The surface this nanobody covers on the competence protein ComFB, from Bacillaceae, is mostly helical: a patch of hydrophobic side chains bordered by charged and polar ones.

The target sequence is: MIVNAMERIMKDLLDEYQNRLQLTCTCNECLDDILALTLNKTEPRYVTKEEKIMFIKAEFVDKQEMTSLLVKLAECAKIVSDRPLCQKQQKRNDSNHLSYL

The starting nanobody is: DVQLVESGGGLVQPGGSLRLSCAASGRTFSIYAMGWFRQAPGKAREFVVAISRNGSTNDAVSLEGRFTISRDNAKNTVYLQINSLRPEDTAVYYCASVLDILVDDITDESNYNYWGQGTLVTVSS

Modelled complex:
Amino acid sequence: MIVNAMERIMKDLLDEYQNRLQLTCTCNECLDDILALTLNKTEPRYVTKEEKIMFIKAEFVDKQEMTSLLVKLAECAKIVSDRPLCQKQQKRNDSNHLSYL
Amino acid sequence: DVQLVESGGGLVQPGGSLRLSCAASGRTFSIYAMGWFRQAPGKAREFVVAISRNGSTNDAVSLEGRFTISRDNAKNTVYLQINSLRPEDTAVYYCASVLDILVDDITDESNYNYWGQGTLVTVSS
């Protein structure tokens, strides 16, 4: 079996920076939307065992590489925060069945 | 990547005013903190004023409030209003940006990742 290491890495970054991202909604649906949008803008890094994720994480000790990930995360967080599509927020937007994609 | 282009520099007389503009590329301008720095001939570049993504500003105390920053996120532009110009204000003025969530000292130029080419302001003596 294979795993995309970037799923864990981006989830950890979202959790770490959540309070600094100025999110308008922090429900699981919105957090998952942010993560999905961010991952779709990120080159996947597949490994065959979960313990190998740490090898991929080591690449992001470099400040420029880490900053690139955080820019993508912040951009996607802004997209979701401007127009949340979660169930809680969908009652206010019933006339639109929009997707971020 | 953010690209920054300053404009509005020129020759002015002492006591005059100028408004500098910094146009930024990209729809995500609103996630960046923006700053203005200046470099006079023969001197180190120094901090002038900055604005966070939420609109909070920080200005150099030595400039006595003569420099006011503002941002227009709809136009991807940051402005520097300079009033009561003095000959010592003669410098190249630079616009800079940094991802807001990364900055702990908005006045420190080493935190800024993206820089414009600069615009020259000359105050006649």

Residues are numbered sequentially along each chain, not by an antibody scheme. Every structure here is predicted, and every binding outcome is inferred from those structures, never measured.

At the start, the binder's CDR1 lies against target Ala74 and Glu75, its CDR2 meets Gln22, and its CDR3 covers Tyr17, Arg20, Leu21, Thr67, Leu70 and Val71. Substitutions are always in the binder, and each round is compared with the parent, the best design so far.

Q: Binder Ile31, in CDR1, rests against target Ala74 and Glu75. Should we expect Ile31Phe to boost binding?

A: Yes, a boost is predicted, and this becomes the parent. The ring keeps those neighbours and reaches Lys78, probably covering more of the helix. Elsewhere, binder Thr28 gains target Val71, Leu99 gains Thr67, and the Asp100 backbone hydrogen-bonds to Arg20.

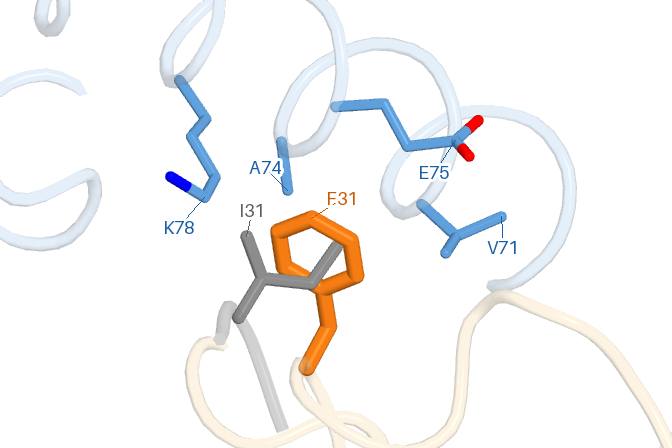
Ile31Phe beside target Val71, Ala74, Glu75 and Lys78, with the old side chain grey, the new one orange and the target's residues blue. In every panel, a dashed line is a polar contact in that particular model; only those that persist from model to model count as bonds in the text.

Q: Binder Phe31 now spans target Ala74, Glu75 and Lys78. Does Phe31Leu favour binding or disfavour it?

A: Disfavours it, by prediction, so Phe31 stays. Leucine touches the same residues, but the previous round's gains elsewhere vanish. Reaching Lys78 seems insufficient without the broad ring.

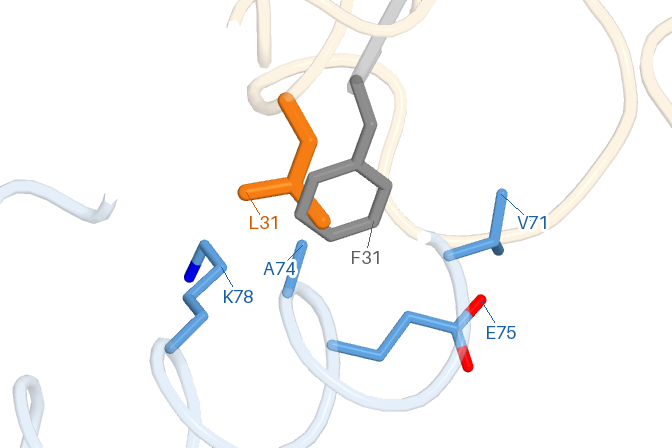
Phe31Leu beside target Val71, Ala74, Glu75 and Lys78.

Q: Binder Thr28, in CDR1, touches target Val71, and Asp100, in CDR3, bonds through its backbone to Arg20. How is binding affected by Thr28Ser and Asp100Phe together?

A: Positively, in the model, and both are carried forward. Ser28 hydrogen-bonds to target Glu75, while Phe100 lies against Leu21 and Gln22. Binder Arg27 also gains Val71, Arg53 bonds to Gln22, and the Asn113 backbone bonds to Gln64. This round cannot divide the credit between the substitutions.

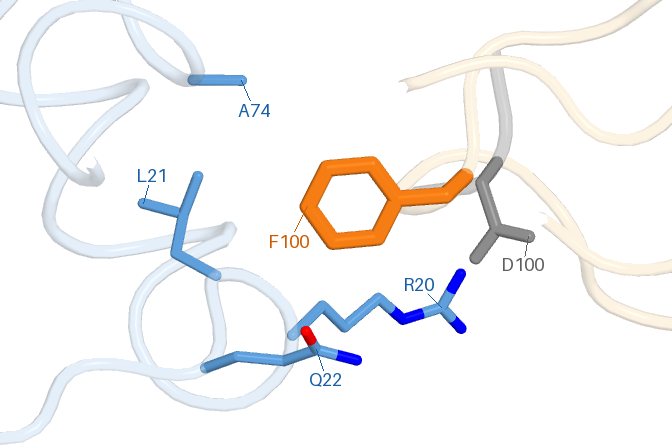
Asp100Phe beside target Arg20, Leu21, Gln22 and Ala74.

Q: Binder Arg53, in CDR2, hydrogen-bonds to Gln22 in a target loop. Which way does Arg53Trp shift affinity?

A: Sharply downward, by prediction, so Arg53 stays. The complex can no longer be placed with confidence. A rigid indole may be unable to replace a long, flexible hydrogen-bond donor, though there is no reliable structure to check.

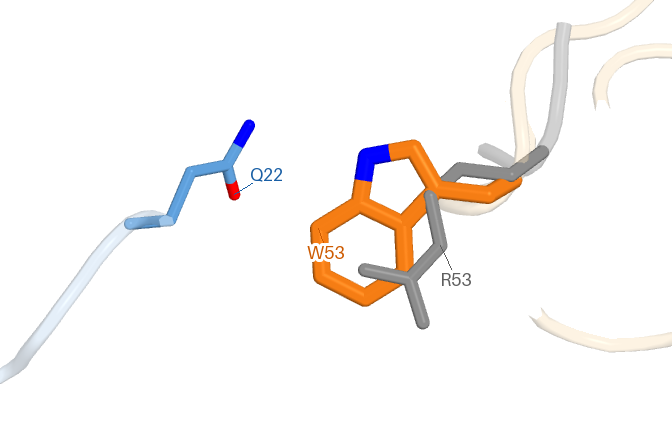
Arg53Trp beside target Gln22.

Q: Binder Tyr32, in CDR1, sits against target Thr67 and Val71. Should we expect Tyr32Phe to boost binding?

A: No, expect little change, and the parent stands. Phenylalanine keeps the same partners, suggesting that the hydroxyl is dispensable. Binder Leu99 loses target Thr67 and Ser110 loses its backbone bond to Lys63, at no evident cost.

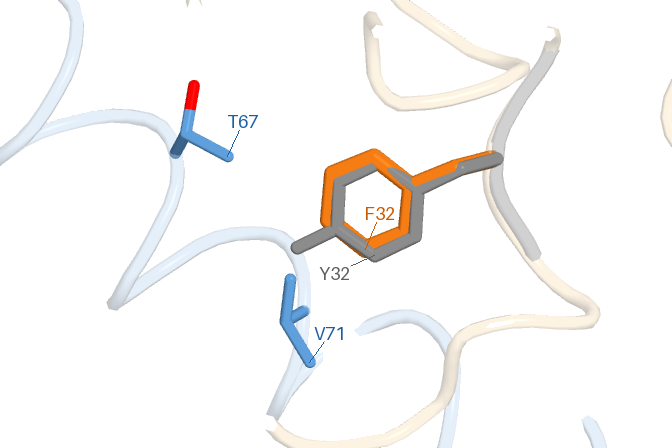
Tyr32Phe beside target Thr67 and Val71.

Q: Binder Ser110, in CDR3, makes that backbone hydrogen bond to target Lys63. Does Ser110Gly favour binding or disfavour it?

A: Neither, the prediction suggests, and serine is kept. Glycine makes the same bond, as it can when only the main chain is involved.

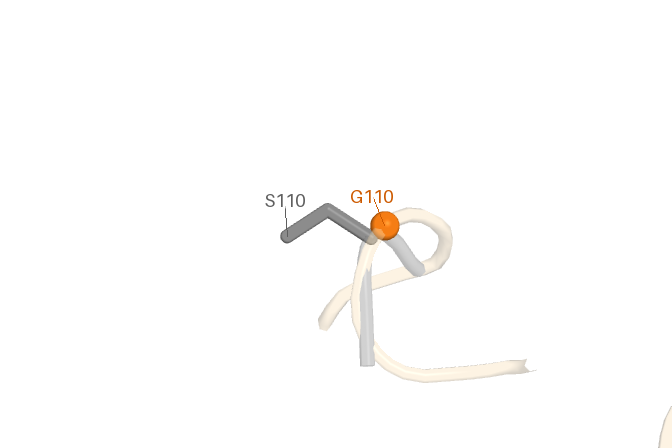
Ser110Gly, with no target residue close enough to be drawn.

Q: Binder Arg27, in CDR1, forms a salt bridge with target Glu75 and touches Val71, but lies near the like charge of Lys41. How is binding affected by Arg27Tyr?

A: Very negatively, in the model, so Arg27 stays. Tyrosine finds no lasting contact with the target. The salt bridge is probably worth more than any relief from repulsion by Lys41.

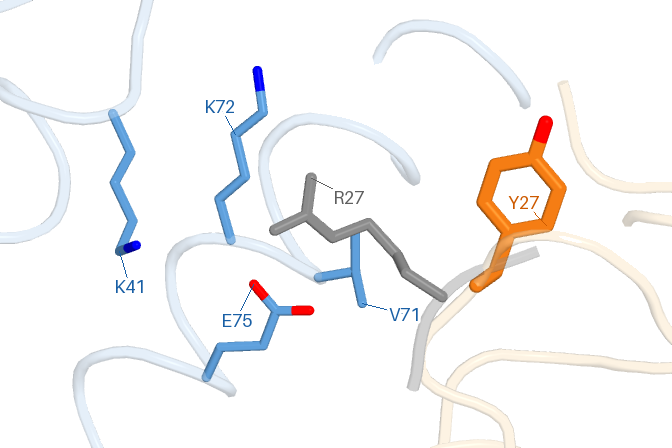
Arg27Tyr beside target Lys41, Val71, Lys72 and Glu75.

Q: Binder Ser28 rests on target Glu75 and hydrogen-bonds to it. Which way does the reversal Ser28Thr shift affinity?

A: Downward; predicted affinity drops steeply, and serine remains. Threonine touches Val71 and Glu75 but lacks the hydrogen bond, and binder Arg27 loses Val71. The added methyl may turn the hydroxyl away. This reversal shows that Ser28 matters in its own right alongside Phe100.

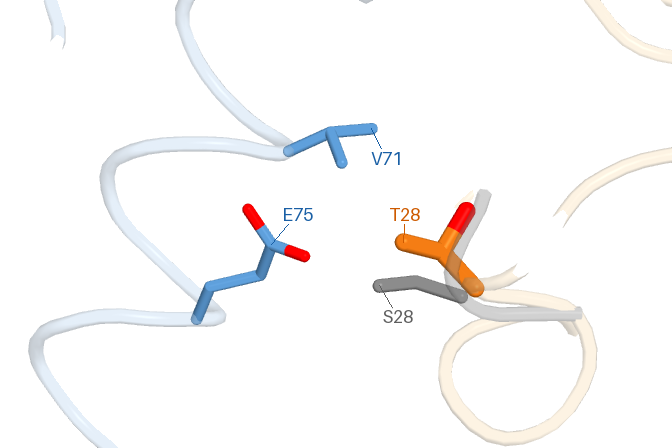
Ser28Thr beside target Val71 and Glu75.

Q: Return to binder Tyr32, lying on target Thr67 and Val71. Should we expect Tyr32Asn to boost binding?

A: No, expect a large decline, so Tyr32 stays. The model finds no trustworthy arrangement for the complex. Since phenylalanine is tolerated, the ring is probably what counts, and a short polar amide cannot replace it.

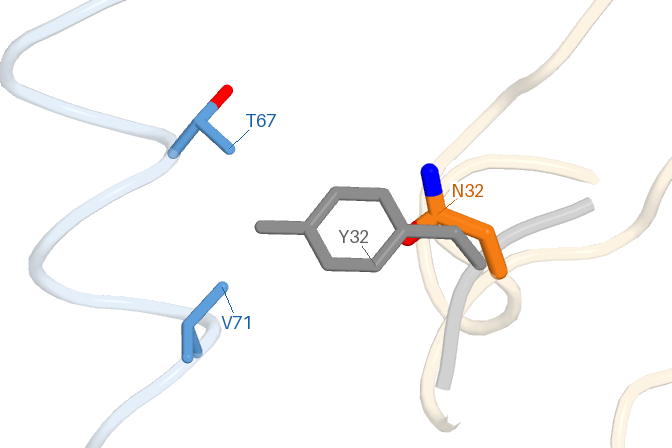
Tyr32Asn beside target Thr67 and Val71.

Q: Binder Arg27 still pairs with target Glu75, close to Val71 and Lys41. Does Arg27Phe favour binding or disfavour it?

A: Strongly disfavours it, by prediction, and arginine is retained. Like tyrosine, phenylalanine makes no persistent contact. Binder Asn113 also loses its bond to target Gln64, and Tyr114 loses Thr67. Both rings give up the positive charge, which points again to the salt bridge.

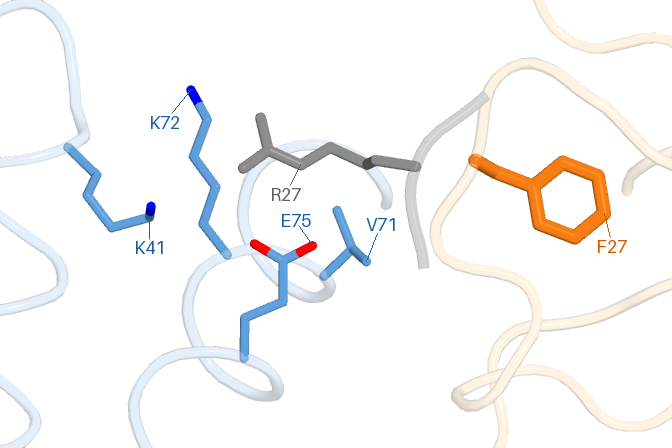
Arg27Phe beside target Lys41, Val71, Lys72 and Glu75.

Q: Binder Ile101, in CDR3, nestles among target Tyr17, Arg20, Leu21 and Leu70, with its backbone bonded to Arg20. How is binding affected by Ile101Glu?

A: Very negatively, the model predicts, so Ile101 stays. No dependable binding arrangement emerges. Although Arg20 offers an opposite charge, the site is largely hydrophobic, and burying a carboxylate there is probably costly.

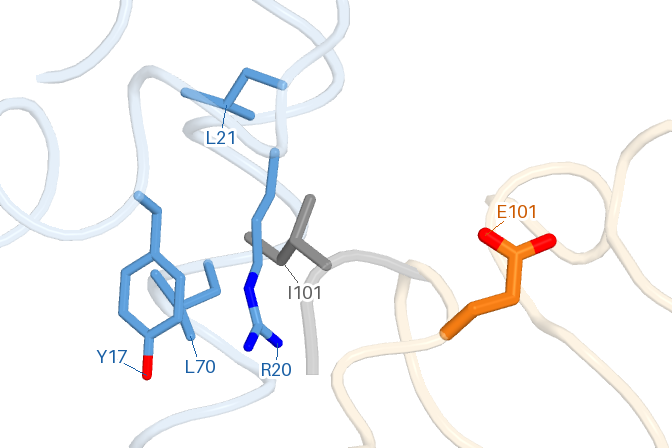
Ile101Glu laid onto the parent's pose, beside target Tyr17, Arg20, Leu21 and Leu70.

Q: Next along CDR3, binder Leu102 contacts target Tyr17 and Leu70. Which way does Leu102Phe shift affinity?

A: Downward; affinity likely drops, and leucine is kept. The ring adds target Met66 and Thr67, while binder Ser110 loses its bond to Lys63. The longer reach does not explain a decline; perhaps the extra bulk displaces the loop.

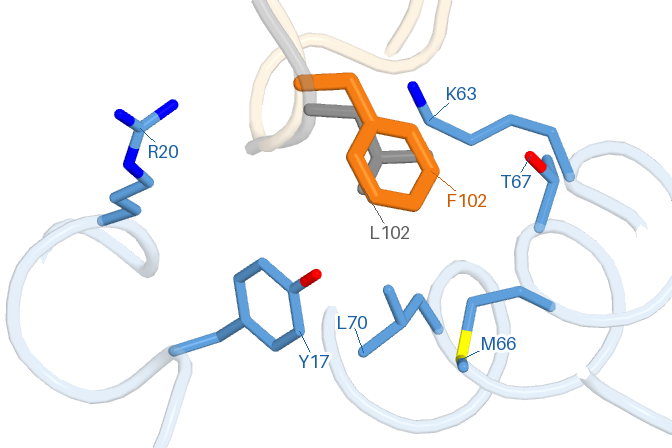
Leu102Phe beside target Tyr17, Arg20, Lys63, Met66, Thr67 and Leu70.

Q: Binder Phe100 lies against target Leu21 and Gln22. Should we expect Phe100Ser to boost binding?

A: No, expect a steep decline, so Phe100 stays. Serine makes no stable contact, and the gains that binder Arg27, Arg53 and Asn113 made when Phe100 and Ser28 arrived all disappear. The ring probably helps seat the wider interface.

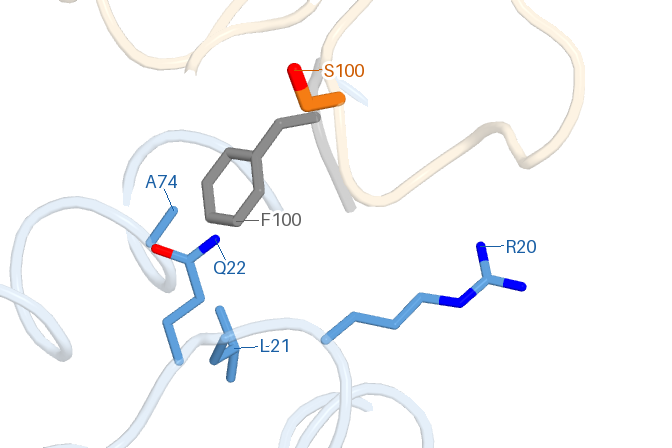
Phe100Ser beside target Arg20, Leu21, Gln22 and Ala74.

Q: Binder Phe31 covers target Ala74, Glu75 and Lys78 in this parent too. Does going back with Phe31Ile favour binding or disfavour it?

A: Heavily disfavours it, in the model, and Phe31 remains. Isoleucine now reaches the same residues, yet binder Arg27 loses target Val71, Leu99 loses Thr67, and Ser110 loses Lys63. The ring may set how the whole binder sits.

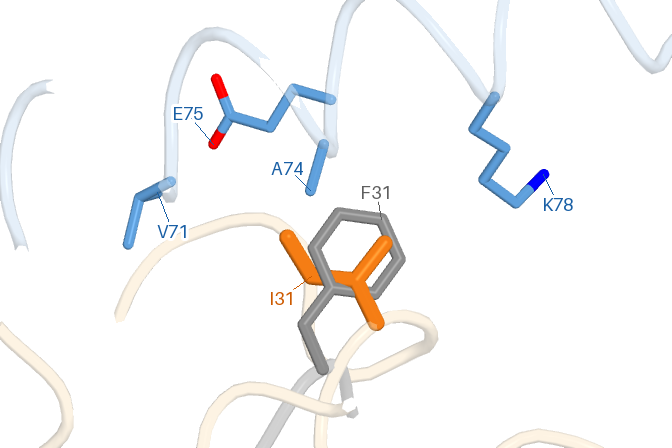
Phe31Ile beside target Val71, Ala74, Glu75 and Lys78.

Q: With Ser28 and Phe100 now in place, and binder Phe31 on that same stretch of helix, how is binding affected by Phe31Leu?

A: Negatively, by prediction, so the parent holds. Leucine keeps target Ala74, Glu75 and Lys78, with the same losses elsewhere as isoleucine. Its decline is less severe, which the contacts do not explain. Neither aliphatic side chain seems to match a flat ring here.

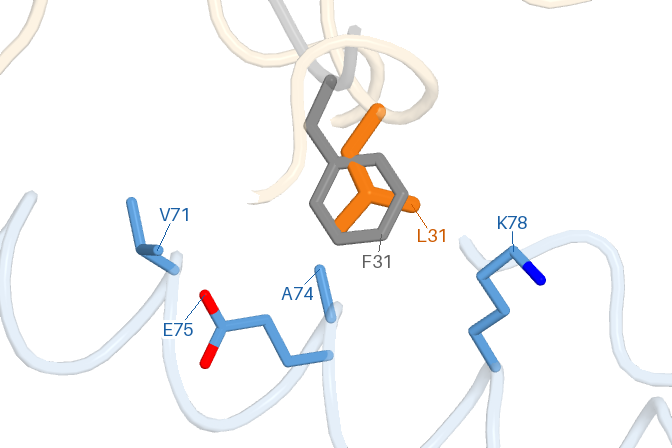
Phe31Leu in the current parent, beside target Val71, Ala74, Glu75 and Lys78.

Q: Binder Tyr114, in CDR3, leans on target Gln64 and Thr67. Which way does Tyr114Arg shift affinity?

A: Downward; predicted affinity falls a long way, and Tyr114 stays. Arginine hydrogen-bonds to Gln64 but gives up Thr67. Binder Arg27 moves away from target Lys41 and Val71, and Phe100 leaves Leu21. The new bond apparently cannot make up for the ring's packing.

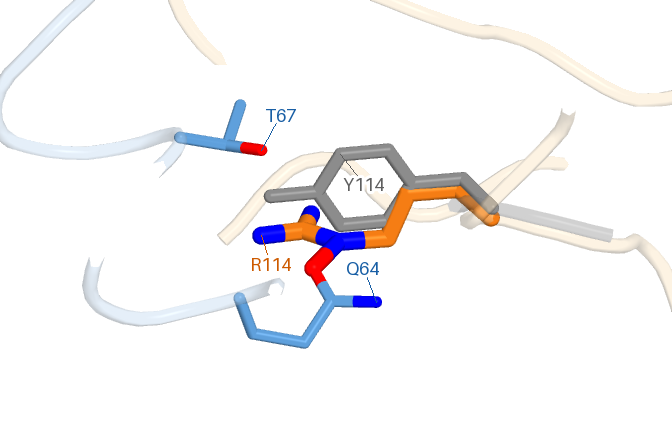
Tyr114Arg beside target Gln64 and Thr67.

Q: Binder Asn113, in CDR3, touches target Lys63 and hydrogen-bonds to Thr67 and, through its backbone, to Gln64. Should we expect Asn113Trp to boost binding?

A: Yes, a large boost is predicted, and this becomes the parent. Tryptophan gives up those bonds and lies against Lys63 and Met66, whose long side chains plausibly suit a broad indole. Binder Ser110 loses its bond to Lys63, but Tyr114 gains one to that residue's backbone. In the framework, Asp1 now touches target Gln64 and the Val2 backbone bonds to it.

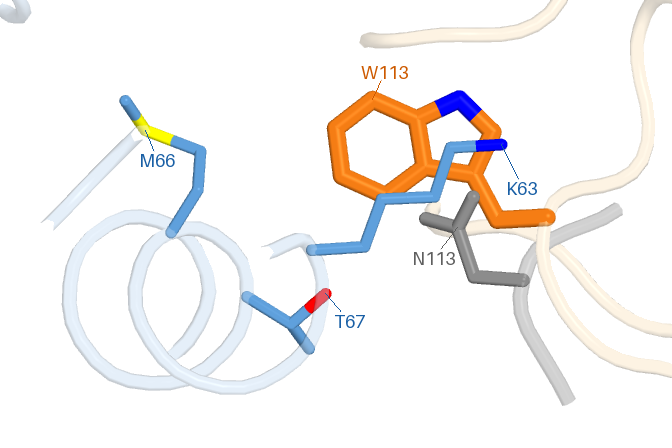
Asn113Trp beside target Lys63, Met66 and Thr67.

That design is the best overall. It carries Thr28Ser, Ile31Phe, Asp100Phe and Asn113Trp, has a confidently modelled interface, and is predicted to bind far better than the start.

Its sequence is: DVQLVESGGGLVQPGGSLRLSCAASGRSFSFYAMGWFRQAPGKAREFVVAISRNGSTNDAVSLEGRFTISRDNAKNTVYLQINSLRPEDTAVYYCASVLFILVDDITDESNYWYWGQGTLVTVSS

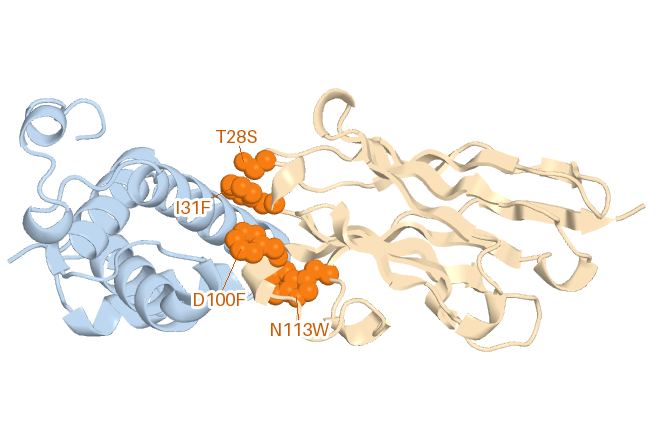
The whole final complex, with the target pale blue, the binder pale orange and the side chains that differ from the start as orange spheres.

So what does this target want? At its hydrophobic centre, the predictions favour the binder's aliphatic Leu99, Ile101 and Leu102, which between them cover target Tyr17, Leu21, Leu70 and Val71. Around that centre they favour rings: binder Phe31 over target Ala74, Glu75 and Lys78, tyrosine or phenylalanine at 32, Phe100 by Gln22, Trp113 on Lys63 and Met66, and Tyr114 along Lys63, Gln64 and Thr67.

They also favour well-placed polar partners. Target Glu75 takes a salt bridge from binder Arg27 and a hydrogen bond from Ser28, and target Gln22 takes a hydrogen bond from Arg53. Binder Asp104 pairs with target Arg20, though no round tests it, and position 110 accepts either serine or glycine.

The predictions weigh against aromatics in place of Arg27 or Arg53, threonine at 28, an acid at 101 and a ring at 102. They likewise discourage trading the rings at 31, 32, 100 and 114 for the non-aromatic residues tried. Touching more of this target is not enough: the side chains the predictions favour suit their own patch and tend to keep the rest of the interface seated.